The binder covers a surface of loops and adjoining helices on a glutaredoxin family protein from Gracilibacillus thailandensis, where exposed backbone lies among nonpolar side chains.

Target sequence: MKGENVMKQVILYSSDHCIFCVKMKEWLKQNQISYIDKNLKKREYSQELKQYNAVGIPFILIIDNKTNDKKIVQGFQPDLVKKYLND

Starting minibinder, 73 residues: GEDEDLILPLGPNPDDAGISDEDIRAIIREYRLTERSLRRYHRRVMNNPGISSPRQRRAARRYHRRLLRLIRQ

The two are predicted to dock like this:
């Protein structure tokens, strides 16, 4: 099937010293998934996470650009990320 | 906040080969976890709308128990 245009935006909140954030970045790159990295050393991004009432990093926000549905994955859960990207 | 709204590194399952006891001890040191702050954190996890599936809840409980065991050592 040619022409399937699945437009999903991936935003990753991460910390440099978080082993699971490193693993998630590696997994995303290996699977050729483009993402915006919001490093938590910037106070702006840590404040965004607090507003989400986050409990875990890596924190991934997946936005379906067609429907504006938002899915959240907390922690290193690549199977769930893959599931949400294919939904 | 000093310790109220902790956001911890989370792995897929604490029994997976990707996280050792030394990794857990490093998390305990970095976030200055105590039994009290861990209990507060675990309550936030179990009440979090994004941690809702039985699989996610089971993983969260195993993570809590492993952290608590290593704090008490």
């Amino acid at each position: 099937m040619k022409g399937e245009n699945v437009m999903k935006q991936v935003i990753l909140y991460s910390s440099d010293h978080c082993i699971f954030c490193v693993k998630m970045k590696e997994w995303l790159k290996q699977n050729q998934i483009s993402y915006i990295d919001k490093n938590l050393k910037k106070r702006e991004y840590s404040q965004e996470l607090k507003q989400y009432n986050a409990v875990g990093i890596p924190f991934i926000l997946i936005i379906d650009n067609k429907t504006n549905d938002k899915k959240i994955v907390q922690g290193f859960q690549p199977d769930l990320v893959k599931k949400y990207l294919n939904d | 906040g000093e310790d109220e709204d902790l956001i911890l590194p989370l792995g897929p399952n604490p029994d997976d080969a990707g996280i050792s006891d030394e990794d857990i001890r490093a998390i305990i040191r970095e976030y200055r976890l105590t039994e009290r702050s861990l209990r507060r954190y675990h309550r936030r996890v179990m009440n979090n709308p994004g941690i809702s599936s039985p699989r996610q809840r089971r993983a969260a409980r195993r993570y809590h128990r492993r952290l608590l065991r290593l704090i008490r050592q």

At the outset, binder loop residues Leu8 and Leu10 form backbone hydrogen bonds with target Val55, Ile57 and Phe76, while the binder's second helix rests against Val55. All structures and changes in binding described here come from computation, and none has been measured. Each candidate makes one edit to the working design, the best binder predicted so far.

## Candidate 1: p.Ile7Phe

Binder loop residue Ile7 lies against target Leu49, Ala54, Val55 and Gly56. With p.Ile7Phe, predicted binding suffers, and the edit is dropped. The ring reaches target Ser46, Lys50 and Ile57 but leaves Val55 and Gly56, suggesting that it is too bulky to sit where isoleucine does.

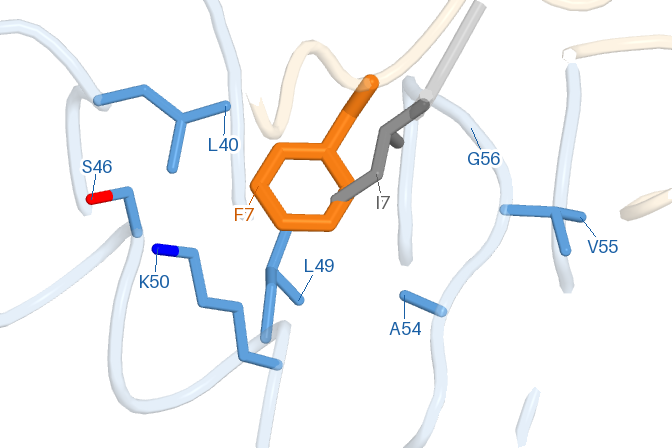
Binder edit p.Ile7Phe (old side chain gray, new orange), with target residues including Leu49, Lys50 and Ala54 in blue. These views use one predicted model apiece and draw its polar contacts as dashes; the description keeps to bonds found in a majority of the models.

## Candidate 2: p.Arg44Tyr

Arg44, in the binder's second helix, hydrogen-bonds to the backbone of target Ala54 and contacts Val55. With p.Arg44Tyr in place, the binder is predicted to fall far short of the working design, which stands. No reliable bound arrangement emerges. Tyrosine probably cannot reproduce the flexible reach and hydrogen bonding of arginine.

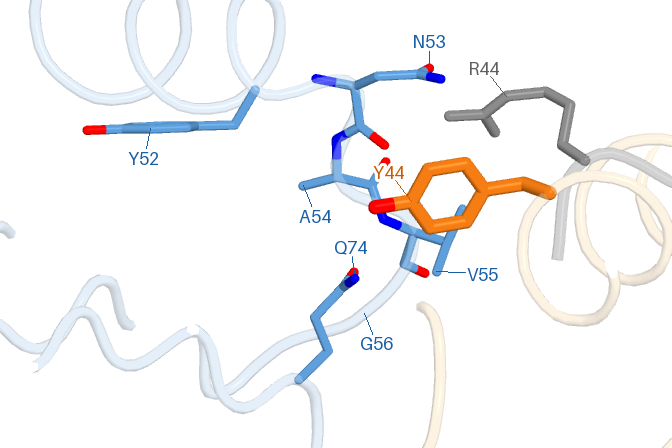
Edit p.Arg44Tyr, overlaid on the earlier pose, with target Asn53, Ala54 and Val55.

## Candidate 3: p.Pro9Ala

Binder loop residue Pro9 touches target Cys18. Modelled binding moves sharply downward after p.Pro9Ala, so proline stays. The candidate cannot be placed with confidence. Proline's compact ring may both fit this spot and hold the neighboring backbone in shape for hydrogen bonding.

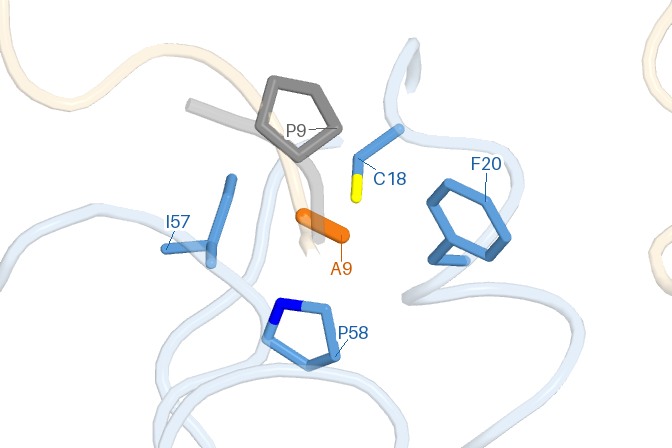
Edit p.Pro9Ala with target Cys18, Phe20, Ile57 and Pro58.

## Candidate 4: p.Tyr41Phe

Tyr41, in the binder's second helix, rests on target Val55 and hydrogen-bonds to its backbone. The sequence containing p.Tyr41Phe is predicted to bind more tightly and becomes the working design.

Without the hydroxyl, Phe41 only grazes Val55, which binder Ile7 also leaves. Elsewhere, binder Ile19 gains target Lys23, and binder Ile27 gains target Ile19 and Phe20. A small resettling may help, but the same gains accompany p.Ile7Phe, so the contacts do not fully explain the result.

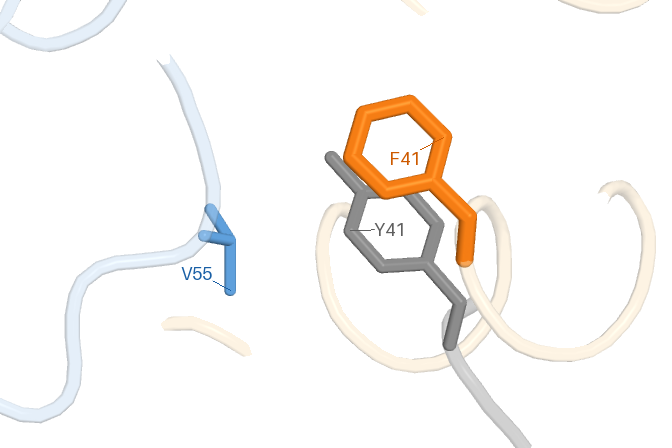
Edit p.Tyr41Phe with target Val55.

## Candidate 5: p.Pro12Leu

In the working design, loop residue Pro12 contacts target Gly75 and Gln77. The prediction for p.Pro12Leu is improved binding, and the edit is carried forward.

Leu12 keeps the Gln77 contact, and both it and binder Asn13 now form backbone hydrogen bonds with target Phe76, against which Asn13 also rests. Replacing proline frees a backbone NH and relaxes the chain's geometry, which plausibly lets the loop pair further along the target.

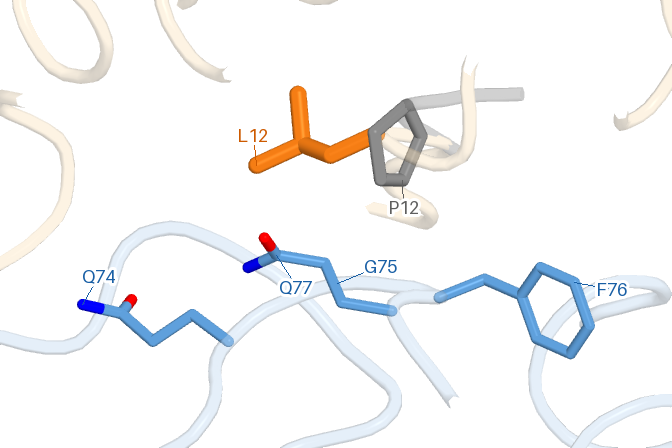
Edit p.Pro12Leu with target Gly75, Phe76 and Gln77.

## Candidate 6: p.Ile27Leu

Ile27, in the binder's first helix, meets target Ile19 and Phe20. Predicted binding is essentially unaffected by p.Ile27Leu, which is not adopted. Leu27 retains only Phe20, and binder Pro9 loses its contact with that ring. A similar nonpolar side chain apparently suffices.

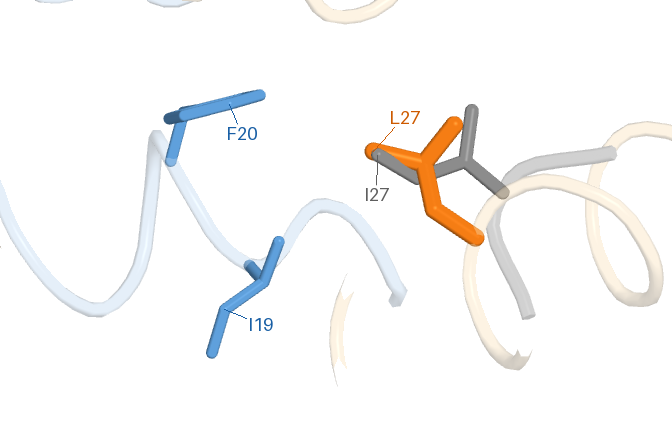
Edit p.Ile27Leu with target Ile19 and Phe20.

## Candidate 7: p.Pro9Trp

Binder Pro9 now sits against both target Cys18 and Phe20. Carrying p.Pro9Trp, the binder is expected to underperform the working design by a wide margin, and the edit is discarded. The binder shifts, with Trp9 moving to target Gly56 and binder Ile7 losing target Leu49, Ala54 and Gly56. The large indole probably cannot fit the site and, like alanine, lacks proline's backbone restraint.

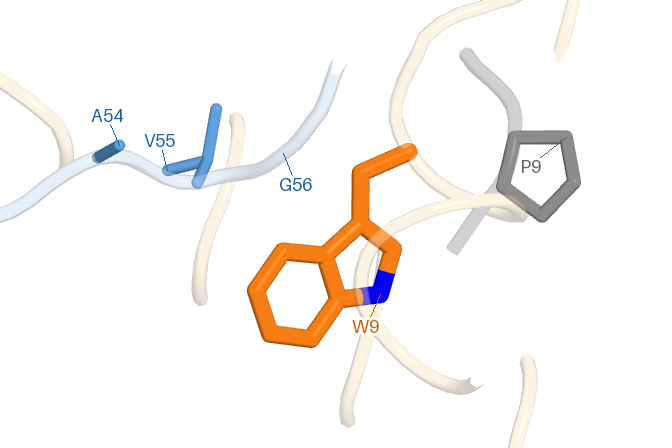
Edit p.Pro9Trp, with the earlier binder overlaid on the new pose, beside target Ala54, Val55 and Gly56.

## Candidate 8: p.Ile51Glu

Ile51, in the loop after the binder's second helix, leans on target Gln74. Computed binding moves downward after p.Ile51Glu, so isoleucine remains. Glu51 merely brushes target Tyr84, and binder Asn48 loses its hydrogen bond to Gln74. Nonpolar packing may help position Gln74 for that bond.

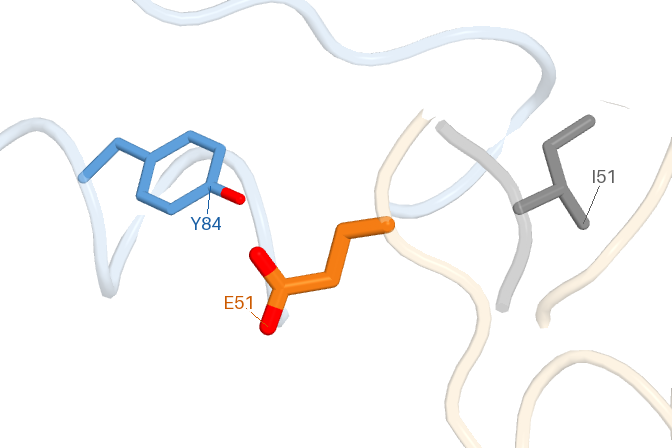
Edit p.Ile51Glu, with the earlier binder overlaid on the new pose, beside target Tyr84.

## Candidate 9: p.Phe41Leu

Binder Phe41 makes only marginal contact with target Val55. The sequence containing p.Phe41Leu is predicted to bind more loosely and is set aside. Leu41 has no consistent target contact. So little contact is lost that the cause is unclear, though the ring may support the binder's own packing.

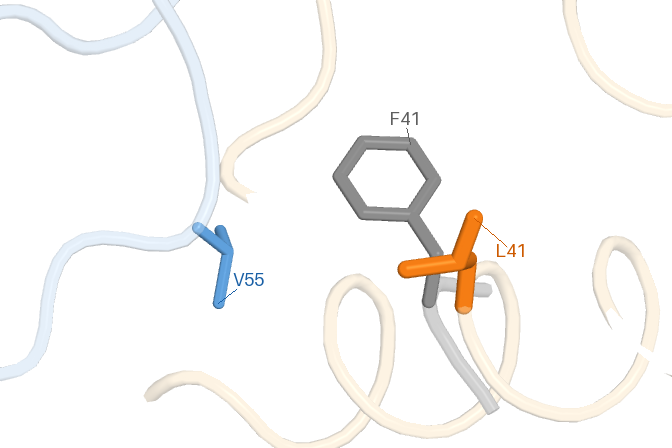
Edit p.Phe41Leu with target Val55.

## Candidate 10: p.Val45Tyr

Val45, in the binder's second helix, abuts target Val55. The model indicates greatly impaired binding for p.Val45Tyr, and valine is kept. Tyr45 still touches Val55, but hydrogen bonds from binder Leu12, Tyr31 and Asn48 to target Phe76, Ser15 and Gln74, respectively, disappear. The larger ring may wedge the partners out of alignment.

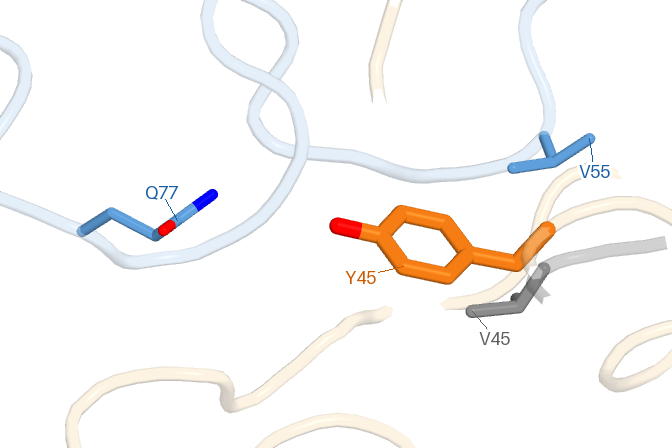
Edit p.Val45Tyr with target Val55 and Gln77.

## Candidate 11: p.Leu10Phe

Binder loop residue Leu10 lies over target Gly56 and Gly75, with its backbone bonded to Ile57 and Phe76. With p.Leu10Phe, predicted binding suffers, and the edit is dropped.

Phe10 preserves these contacts and binder Ile7 regains target Val55, but binder Asn13 and Tyr31 lose their hydrogen bonds to target Phe76 and Ser15. Accommodating a rigid ring over the glycines may disturb the fit elsewhere.

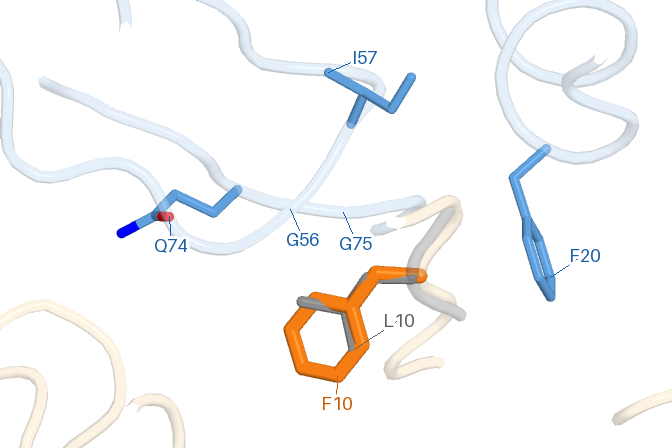
Edit p.Leu10Phe with target Gly56, Ile57 and Gly75.

## Candidate 12: p.Glu30Ser

Glu30, in the binder's first helix, touches target His17. With p.Glu30Ser in place, the binder is predicted to roughly match the working design, which stands. Ser30 also touches His17, suggesting that neither charge nor length matters much here.

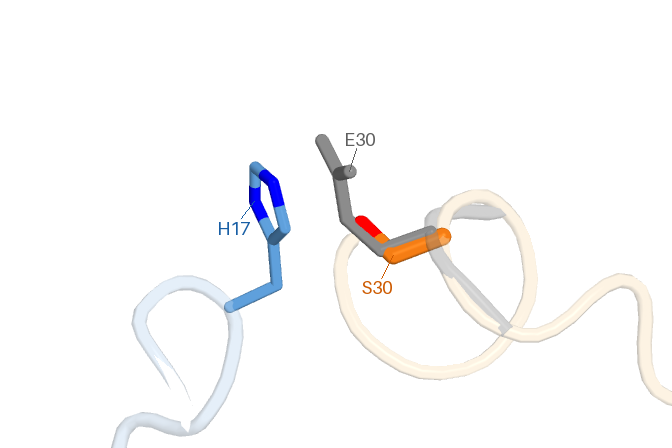
Edit p.Glu30Ser with target His17.

## Candidate 13: p.Asp23Leu

Asp23, also in the binder's first helix, contacts target Ile19. Modelled binding moves neither clearly up nor down after p.Asp23Leu, and aspartate stays. Leu23 meets the same residue, perhaps at a site too exposed to reward a nonpolar partner.

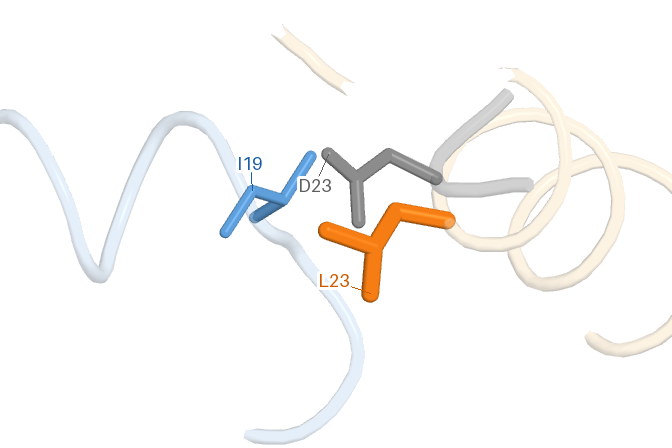
Edit p.Asp23Leu with target Ile19.

## Candidate 14: p.Leu6Ile

Binder loop residue Leu6 only skims target Val55. The sequence containing p.Leu6Ile is expected to bind about as tightly as the working design and is not retained. Ile6 remains peripheral, which may explain the tolerance. Elsewhere, binder Ala17 gains target Phe76, while binder Pro9 loses target Phe20.

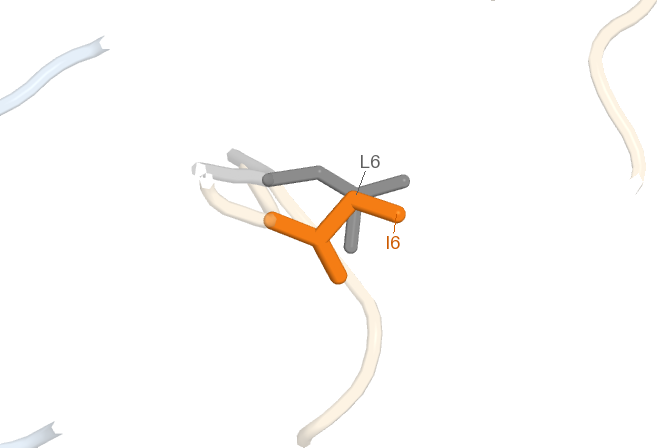
Edit p.Leu6Ile, with no target residue near enough to draw.

## Candidate 15: p.Ile7Val

Binder Ile7 currently contacts target Leu49, Ala54 and Gly56. The prediction for p.Ile7Val is essentially unaltered binding, so isoleucine remains. Val7 keeps these partners and adds target Val55. Taken with the phenylalanine result, this suggests a site suited to compact, branched side chains.

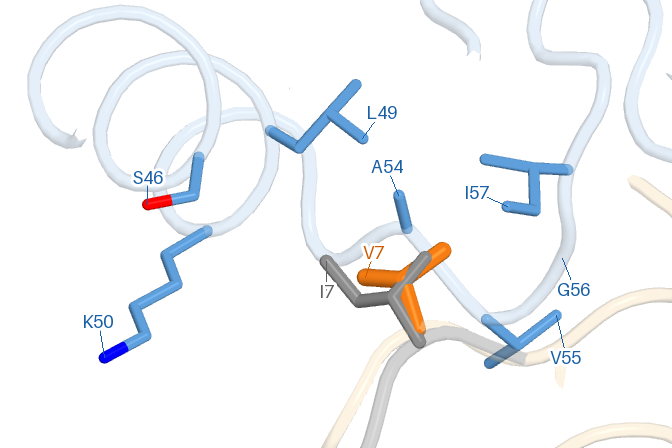
Edit p.Ile7Val with target Leu49, Ala54, Val55 and Gly56.

## Candidate 16: p.Leu10Lys

Binder Leu10 covers target Gly56 and Gly75 amid the loop's backbone hydrogen bonds. With p.Leu10Lys, predicted binding suffers severely, and leucine is kept. No dependable placement is found. A likely cost is burying a charge where the glycines offer no countercharge.

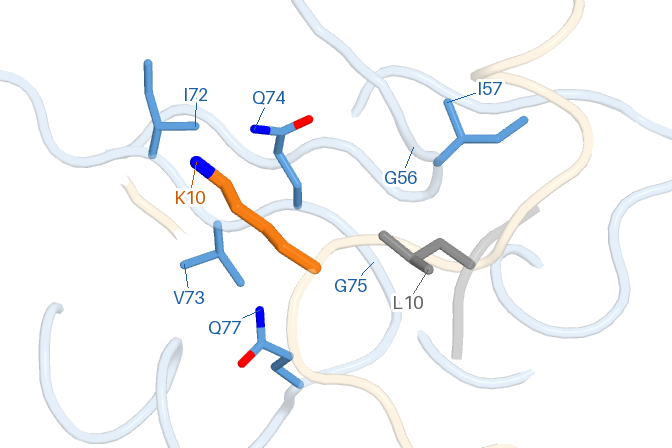
Edit p.Leu10Lys, overlaid on the earlier pose, with target Gly56, Ile57, Gln74 and Gly75.

## Candidate 17: p.Leu12Arg

Binder Leu12 pairs with the backbone of target Phe76 and rests on Gln77. With p.Leu12Arg in place, the binder is predicted to trail far behind the working design, which stands. Arg12 scarcely reaches Phe76, and binder Asn13 loses both its hydrogen bond and its packing there. Arginine also has a backbone NH, so leucine's shorter, nonpolar side chain probably helps to seat the loop.

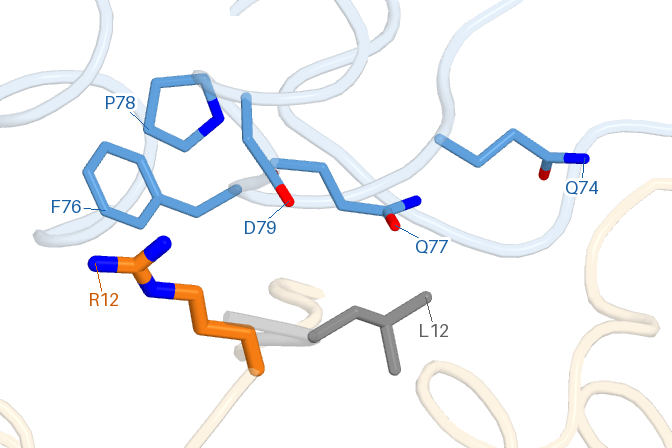
Edit p.Leu12Arg with target Phe76, Gln77 and Pro78.

## Final design and target preferences

The best design carries p.Tyr41Phe and p.Pro12Leu. It is predicted to bind far better than the start, with a confidently modelled interface.

Final sequence: GEDEDLILPLGLNPDDAGISDEDIRAIIREYRLTERSLRRFHRRVMNNPGISSPRQRRAARRYHRRLLRLIRQ

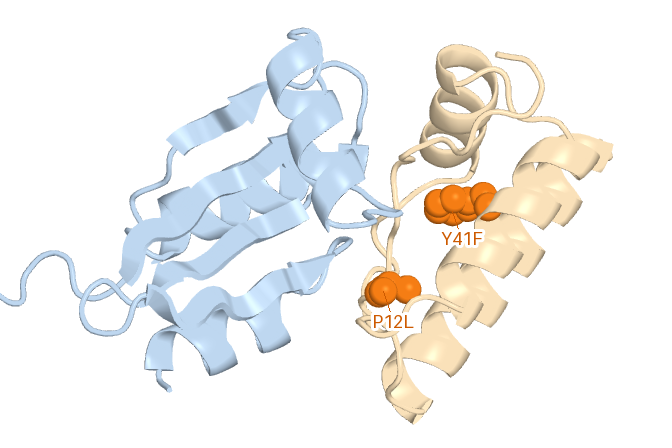
The final complex, with the target pale blue, the binder pale orange, and binder side chains Phe41 and Leu12 as orange spheres.

The predictions favor a binder loop whose backbone, at positions 8, 10, 12 and 13, pairs with target Val55, Ile57 and Phe76. Its preferred side chains are nonpolar and modest in size: isoleucine or valine at 7, proline at 9, and leucine at 10 and 12.

Around target Val55, they favor binder Arg44 and a small Val45, with phenylalanine over tyrosine or leucine at 41. Beside target Gln74, nonpolar binder Ile51 is preferred to glutamate. Binder positions 6, 23, 27 and 30 tolerate the single replacement tried at each.

The models argue against aromatic bulk at binder positions 7, 9, 10 and 45, against the charges tried at 10, 12 and 51, and against giving up Pro9 or Arg44.